# Fitting a helical minibinder around a phenylalanine

A phenylalanine sits at the heart of this binding site, on a helix flanked by arginines and lysines. The target is a cytoplasmic protein from Actinomycetota, possibly a single domain of it, and the binder is a 92-residue miniprotein that meets it with two helices. Every structure and binding effect described here is computed, with nothing measured in the lab.

Target sequence: MIGDDNQEGLISNPDNASSPGNLREEEVPAWVGRTLVRLGHSNFRAGFSLSARDRSYARARGKATINRHAHEMLAKRVGPAHPLKDGKQTPYRGHPVFTAQHATGTCCRGCIQRWHHIPKGRPLTDREIDRLAALVMGWIERDLMHHPA

Starting binder: MTKKAKRRLKKLNAFEKPVFSGLEGMEHGFLDELERKYERIGKGVISLEEFREIKAAAEGFFDSVMHKTFEAFERMERRILEENAAEMARRR

The two are predicted to dock like this:
Amino acid sequence: MIGDDNQEGLISNPDNASSPGNLREEEVPAWVGRTLVRLGHSNFRAGFSLSARDRSYARARGKATINRHAHEMLAKRVGPAHPLKDGKQTPYRGHPVFTAQHATGTCCRGCIQRWHHIPKGRPLTDREIDRLAALVMGWIERDLMHHPA
Amino acid sequence: MTKKAKRRLKKLNAFEKPVFSGLEGMEHGFLDELERKYERIGKGVISLEEFREIKAAAEGFFDSVMHKTFEAFERMERRILEENAAEMARRR
């Protein structure tokens, strides 16, 4: 299990509109929202949710740490041109990112090609890993928002 | 959690992975073949929109099978956890 002692929260809140220089931080890109809606049309993908343990872990570690874990796991497990077993060894439980990968179709290269139109047979680029990590984080943040502490 | 429960959950997860890997592989293979058949045979006979209807039906079929299978594995996991909780209560 990958773990760090970073205590950052995963919930995005807008600030007061009257504060000059305040920008909304941690905005979810619109394409993430659209993709999550599309994934919600699959009963299989929509059926995933985090366990209470994984939610507690995500809250305790914070957004920055979980985002770093997402980048690391995607790069290692599905990033290579020909990952071991096409990345099909992604666990279903034990870390918030693992469950999120199954829920978002980022758990193997076949799923990444089907759902996100990134071809198999070549390494994922850094930009592609950033996009998939953003989707994974968006799913986790939504799950946390729907299950308040 | 007892060592027995941990071992049982590990075995359940080890069984679950190839089941879903197999179902997803069958779906990917079927959809790939469907695309090849459309390109080689279906073009000029059916429209792209009509082909997409066939593809959506296949996707719905696999989604339903995977969803029901997922629910079954969640019931199995829940049962193992409930048995563990009962055993731990007896050992206190």

That central residue is the target's Phe44, initially surrounded by the binder's Phe20 from the first helix and Met66, His67 and Phe70 from the second. Nearby, binder glutamates pair with the target's Arg45, Arg93 and Arg114. Each trial edits the working design, the best so far, and is compared with it.

## 1. What does E59Y do on the second helix?

E59Y ranks about the same, so the working design stays. The binder's Glu59 lies against the target's Arg114 and forms a salt bridge with it, while tyrosine keeps only the packing. A few contacts shift elsewhere too. An aromatic ring can sit favorably against arginine, which may offset the lost charge pair.

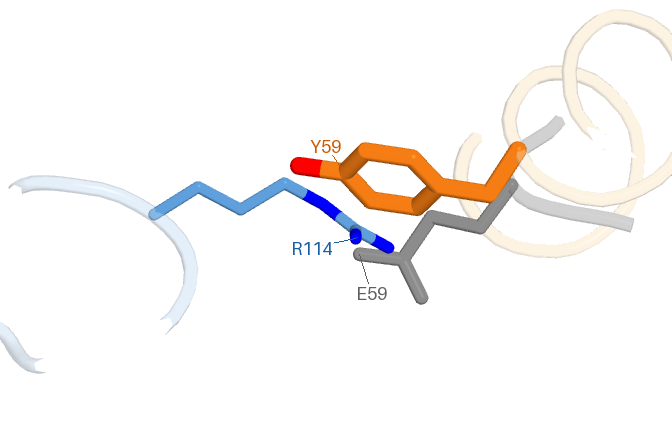
E59Y beside Arg114, with the old side chain in gray, the new one in orange and the target residue in blue. In every panel, a dashed line is a polar contact in that particular model; a bond that most other predictions lack is treated as absent in the text.

## 2. How do L31W and M66V fare together?

L31W+M66V ranks worse and is dropped. Beforehand, the binder's Leu31 only grazes the target's Arg114, and binder Met66 rests on the target's Phe44. The variant has no reliably predicted placement. Bulky tryptophan or short, branched valine could be responsible, but this trial cannot separate them.

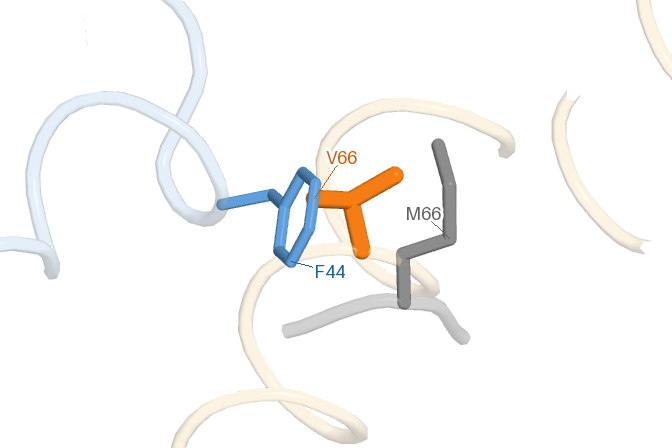
M66V near the target's Phe44, overlaid on the earlier design's pose.

## 3. What happens when Asp63 becomes leucine?

D63L comes out far behind in the prediction. On the binder's second helix, Asp63 hydrogen-bonds to the target's Ser42 and to the backbone of its Asn43 and Phe44. A carboxylate suits such a spot, where a helix begins and backbone NH groups need partners. Leucine cannot accept hydrogen bonds, which may be why no trustworthy complex emerges.

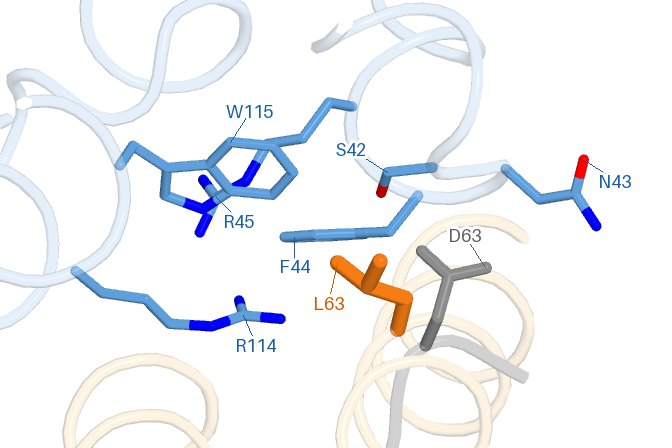
D63L overlaid on the earlier pose, among target residues including Ser42, Asn43 and Phe44.

## 4. Does the length of the acid at position 27 matter?

It appears to: the predicted effect of E27D is strongly negative. The binder's Glu27 reaches from the first helix to form a salt bridge with the target's Arg114. Aspartate keeps the charge but is a carbon shorter and less comfortable in a helix. Either could matter, though the variant's position is too uncertain to tell.

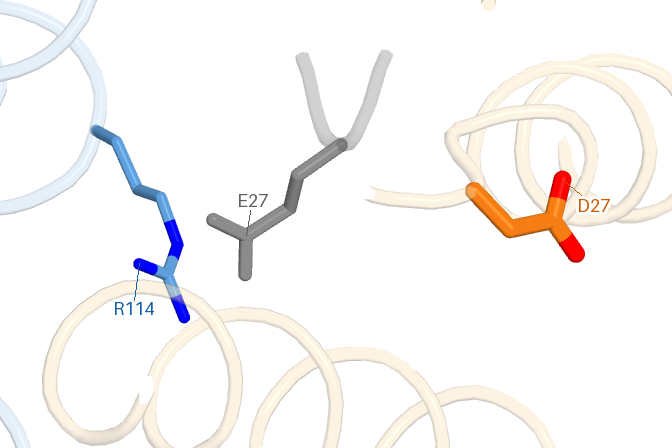
E27D and the target's Arg114, shown in the earlier design's pose.

## 5. How does serine compare with Met66?

M66S ranks worse, and the model cannot place it with confidence. The binder's methionine offers a long, nonpolar surface to the target's Phe44. Small, polar serine would probably leave that side of the ring poorly covered.

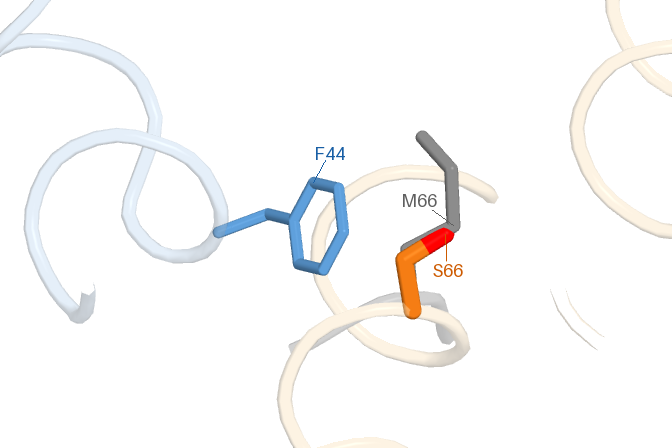
M66S next to the target's Phe44.

## 6. What follows from shortening Glu77?

E77D leaves the ranking essentially unchanged and is not kept. From the binder's second helix, aspartate still makes the salt bridge to the target's Arg93, though without glutamate's packing. The binder's Asn13 also loses its hydrogen bond to that arginine. Here the charge pair seems sufficient.

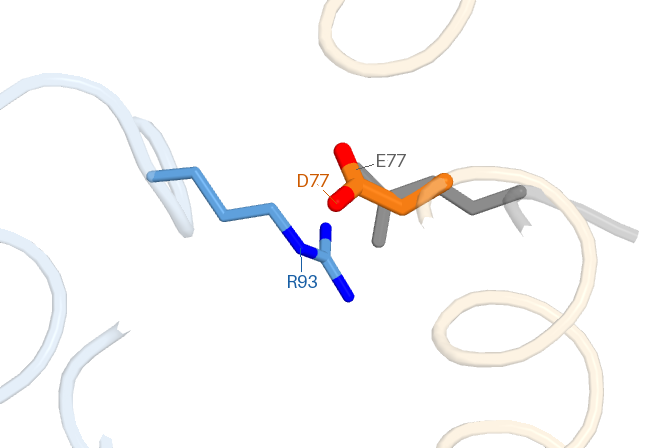
E77D alongside the target's Arg93.

## 7. What if Asp63 becomes an amide?

With D63N the binder falls behind in the prediction, and its pose is unresolved. Asparagine has nearly the shape of aspartate and can hydrogen-bond, but it brings no negative charge to the target's backbone at Asn43 and Phe44. The penalty is milder than for leucine, suggesting that both polarity and charge count.

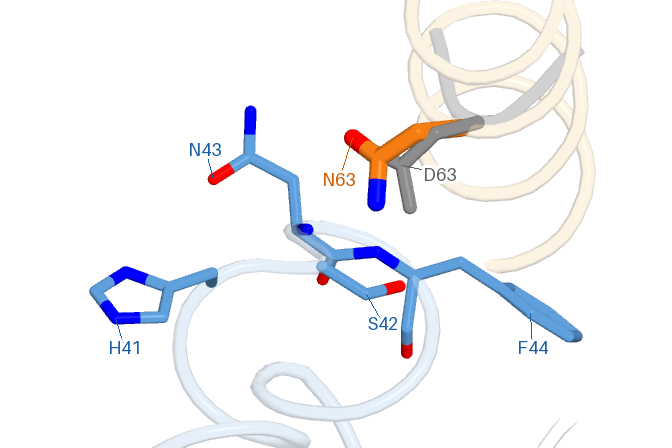
D63N superimposed on the earlier pose, with the target's His41, Ser42, Asn43 and Phe44.

## 8. How does leucine fare at position 66?

M66L ranks better and joins the working design. The binder's Leu66 sits against the target's Phe44 just as methionine does, so the contacts alone do not explain the gain. Leucine may cover the ring with less flexibility to give up, and it favors helices more than valine or serine.

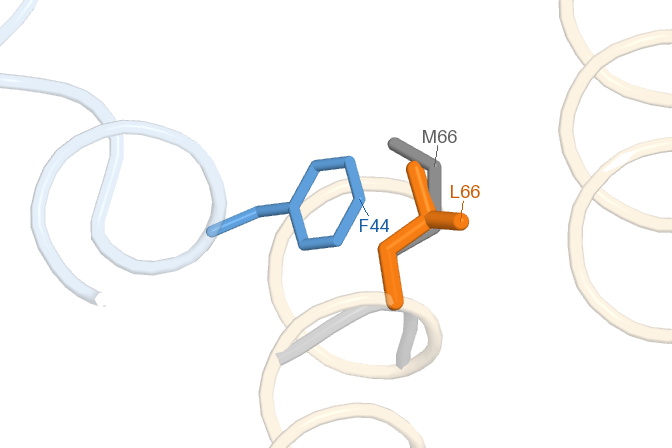
M66L beside the target's Phe44.

## 9. What does a ring do at position 13?

N13Y comes out ahead in the prediction and is carried forward. In the current model, Asn13 on the binder's first helix only brushes the target's Arg93, whereas tyrosine packs against it. The broad ring plausibly suits arginine's flat, charged end, enough to outweigh a lost salt bridge between that arginine and the binder's Glu74.

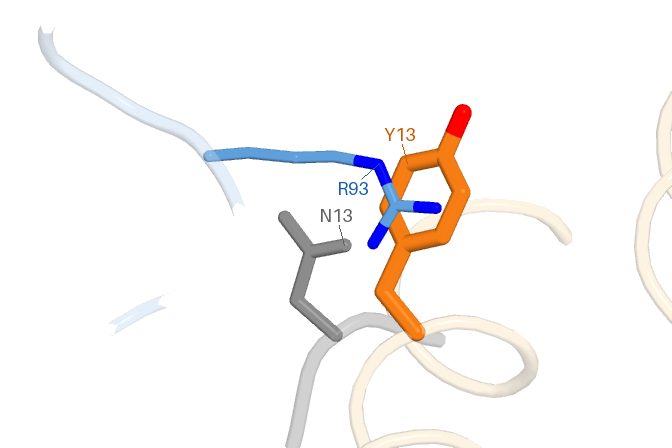
N13Y with the target's Arg93.

## 10. Does position 70 need to be aromatic?

Apparently not: F70L ranks about level, and the working design keeps phenylalanine. Either binder side chain nestles against the target's Phe44, Gly47 and Phe48, although with leucine the binder's His67 loses a hydrogen bond to the backbone of target Asn43. A sizeable nonpolar group seems to be enough.

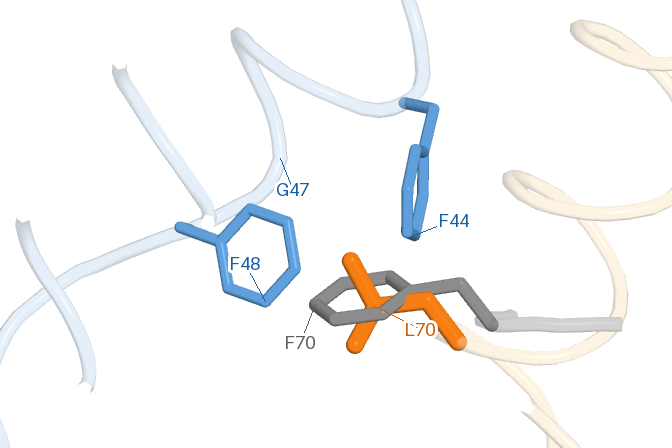
F70L among the target's Phe44, Gly47 and Phe48.

## 11. What does reversing the charge at position 59 do?

E59K ranks far worse. The binder's Glu59 packs and pairs with the target's Arg114, while lysine hardly reaches it. Since tyrosine gives up the same salt bridge at no apparent cost, the likelier problems are repulsion between positive charges and the loss of packing.

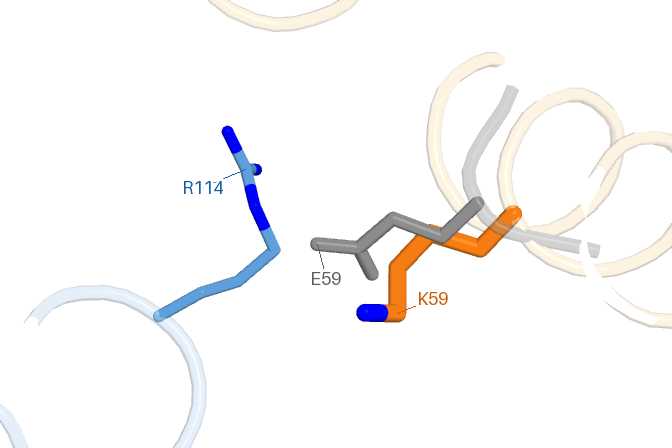
E59K near the target's Arg114.

## 12. How does valine compare with Tyr13?

The predicted effect of Y13V is large and negative, so tyrosine stays. Where the binder's ring lies against the target's Arg93, valine makes only glancing contact. Asparagine is similarly distant, which supports a need for reach, and valine's modest helix preference may add to the cost.

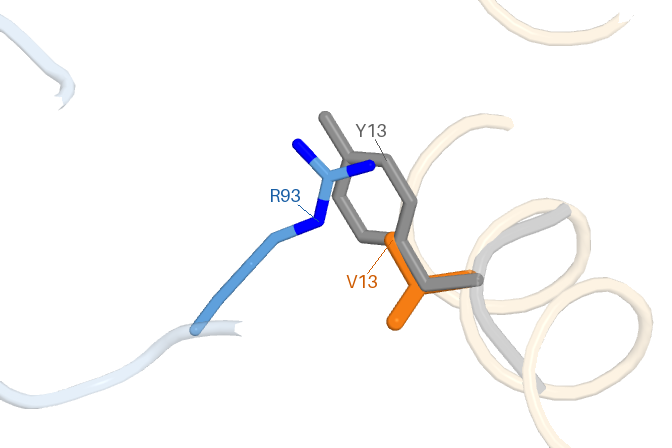
Y13V next to the target's Arg93.

## 13. What happens when Glu24 loses a carbon?

E24D lands far behind the working design. On the binder's first helix, Glu24 forms a salt bridge with the target's Arg45 and a hydrogen bond with its Tyr92. Aspartate makes neither and merely skims target Cys108 and Cys111. The charge apparently needs the longer side chain to reach its partners.

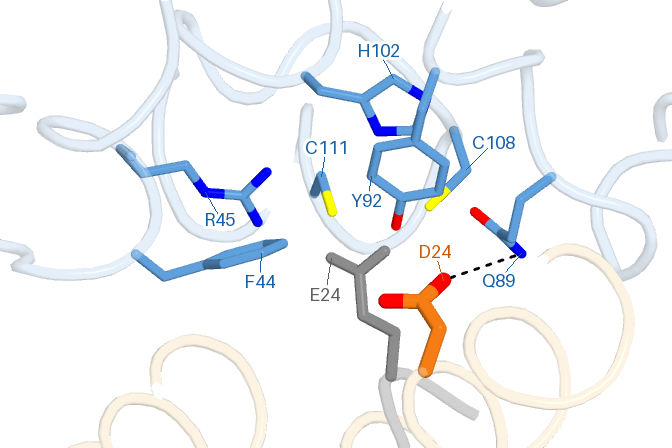
E24D amid target residues including Arg45, Tyr92, Cys108 and Cys111.

## 14. How does phenylalanine fare at position 66?

L66F ranks much worse and is set aside. The binder's Leu66 fits against the target's Phe44, but the variant yields no dependable arrangement of the two proteins. Aromatic rings often pair well, yet this space may be too tight for a larger, rigid side chain.

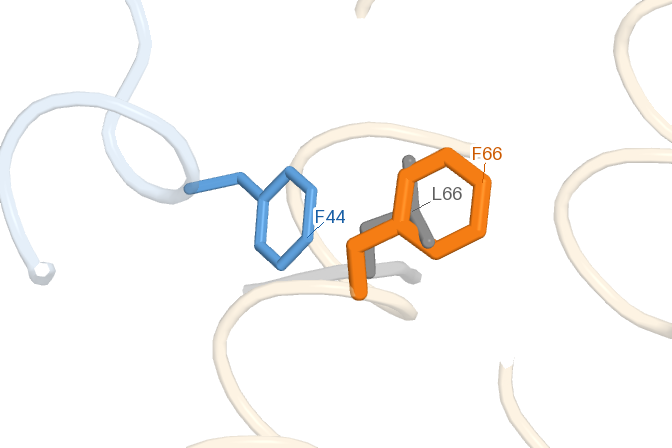
L66F alongside the target's Phe44.

## 15. What does replacing Pro18 with glutamate do?

P18E has a positive predicted effect and enters the working design. The binder's Pro18 has no lasting contact with the target. Glutamate forms a salt bridge with the target's Lys88, and the neighboring binder Lys17 now packs against that lysine too. Removing proline may also steady the first helix, so the benefit could have more than one source.

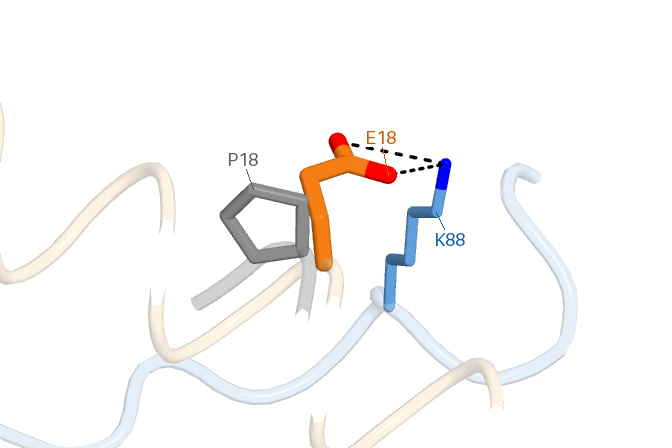
P18E with the target's Lys88.

## 16. Does the charge on Glu71 matter?

E71Q makes no real difference to the ranking and is not adopted. Neither side chain at this position on the binder's second helix consistently touches the target, which fits the neutral result. A hydrogen bond appears between binder Ser21 and the backbone of target Gly87, without evident benefit.

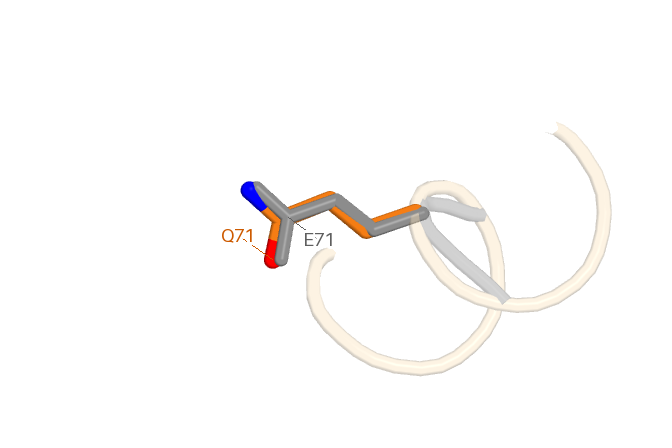
E71Q, with no target residue near enough to be drawn.

## 17. What do F20L and E74K do in combination?

F20L+E74K ranks better, and both edits are carried forward. The binder's Leu20 keeps the packing that phenylalanine has with the target's Phe44 and Tyr92. Binder Glu74 has no stable target partner at this stage, whereas lysine donates a hydrogen bond to the backbone of target Gly47.

Elsewhere, the binder's His67 gains packing against target Phe44, while binder Ser21 and Glu59 lose theirs against target Lys88 and Arg114, respectively. The helices may be settling differently, but neither edit can be credited alone.

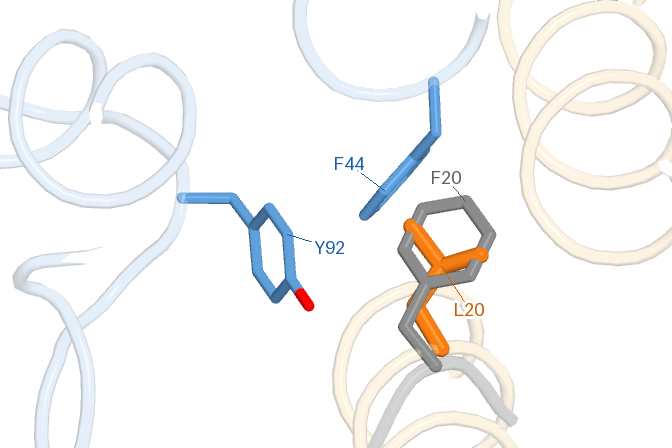
F20L beside the target's Phe44 and Tyr92.

## 18. What if the phenylalanine moves from position 70 to 66?

L66F+F70A comes out far behind, leaving the working design as it is. The binder's Phe66 does pack against the target's Phe44, as does binder Ala70, but alanine no longer reaches target Gly47 or Phe48. The binder's Leu20 and His67 also lose their packing on Phe44, although its Glu59 returns to target Arg114. L66F ranks poorly alone too, so alanine's share is unclear, but the extra room does not rescue it.

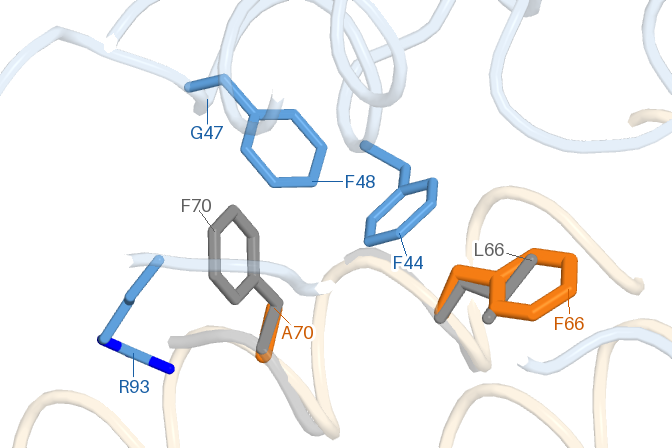
L66F+F70A with the target's Phe44, Gly47, Phe48 and Arg93.

## The resulting design

The best design overall comes from trial 17 and carries N13Y+P18E+F20L+M66L+E74K. It ranks far better than the start, and its interface is predicted with confidence.

Final sequence: MTKKAKRRLKKLYAFEKEVLSGLEGMEHGFLDELERKYERIGKGVISLEEFREIKAAAEGFFDSVLHKTFEAFKRMERRILEENAAEMARRR

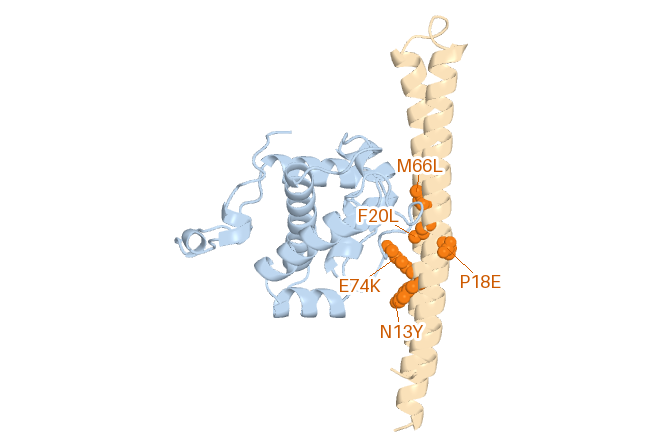
The whole final complex, with the target in pale blue, the binder in pale orange and side chains that differ from the start as orange spheres.

## What this target wants from a binder

The predictions favor a well-fitted nonpolar collar around the target's Phe44, built from binder positions 20, 66 and 70 with help from His67. Leucine is the best residue tried at 66, where both serine and phenylalanine fall behind. Position 70 accepts phenylalanine or leucine. Leucine also serves at 20, though it is tested only together with Lys74.

Beside that collar, the predictions favor particular binder acids: Asp63 at the start of the target helix bearing Phe44, and Glu24 reaching the target's Arg45. Glutamate is also strongly preferred over aspartate at binder position 27, although its salt bridge is not among the final contacts.

Along the positively charged rim, the favored pairings are binder Tyr13 against target Arg93 and binder Glu18 with target Lys88. Binder positions 71 and 77 tolerate conservative edits, and 59 takes glutamate or tyrosine. For predicted binding, the things to avoid are a positive charge at 59, shorter acids at 24 and 27, a neutral residue at 63, a small side chain at 13 and an aromatic ring at 66.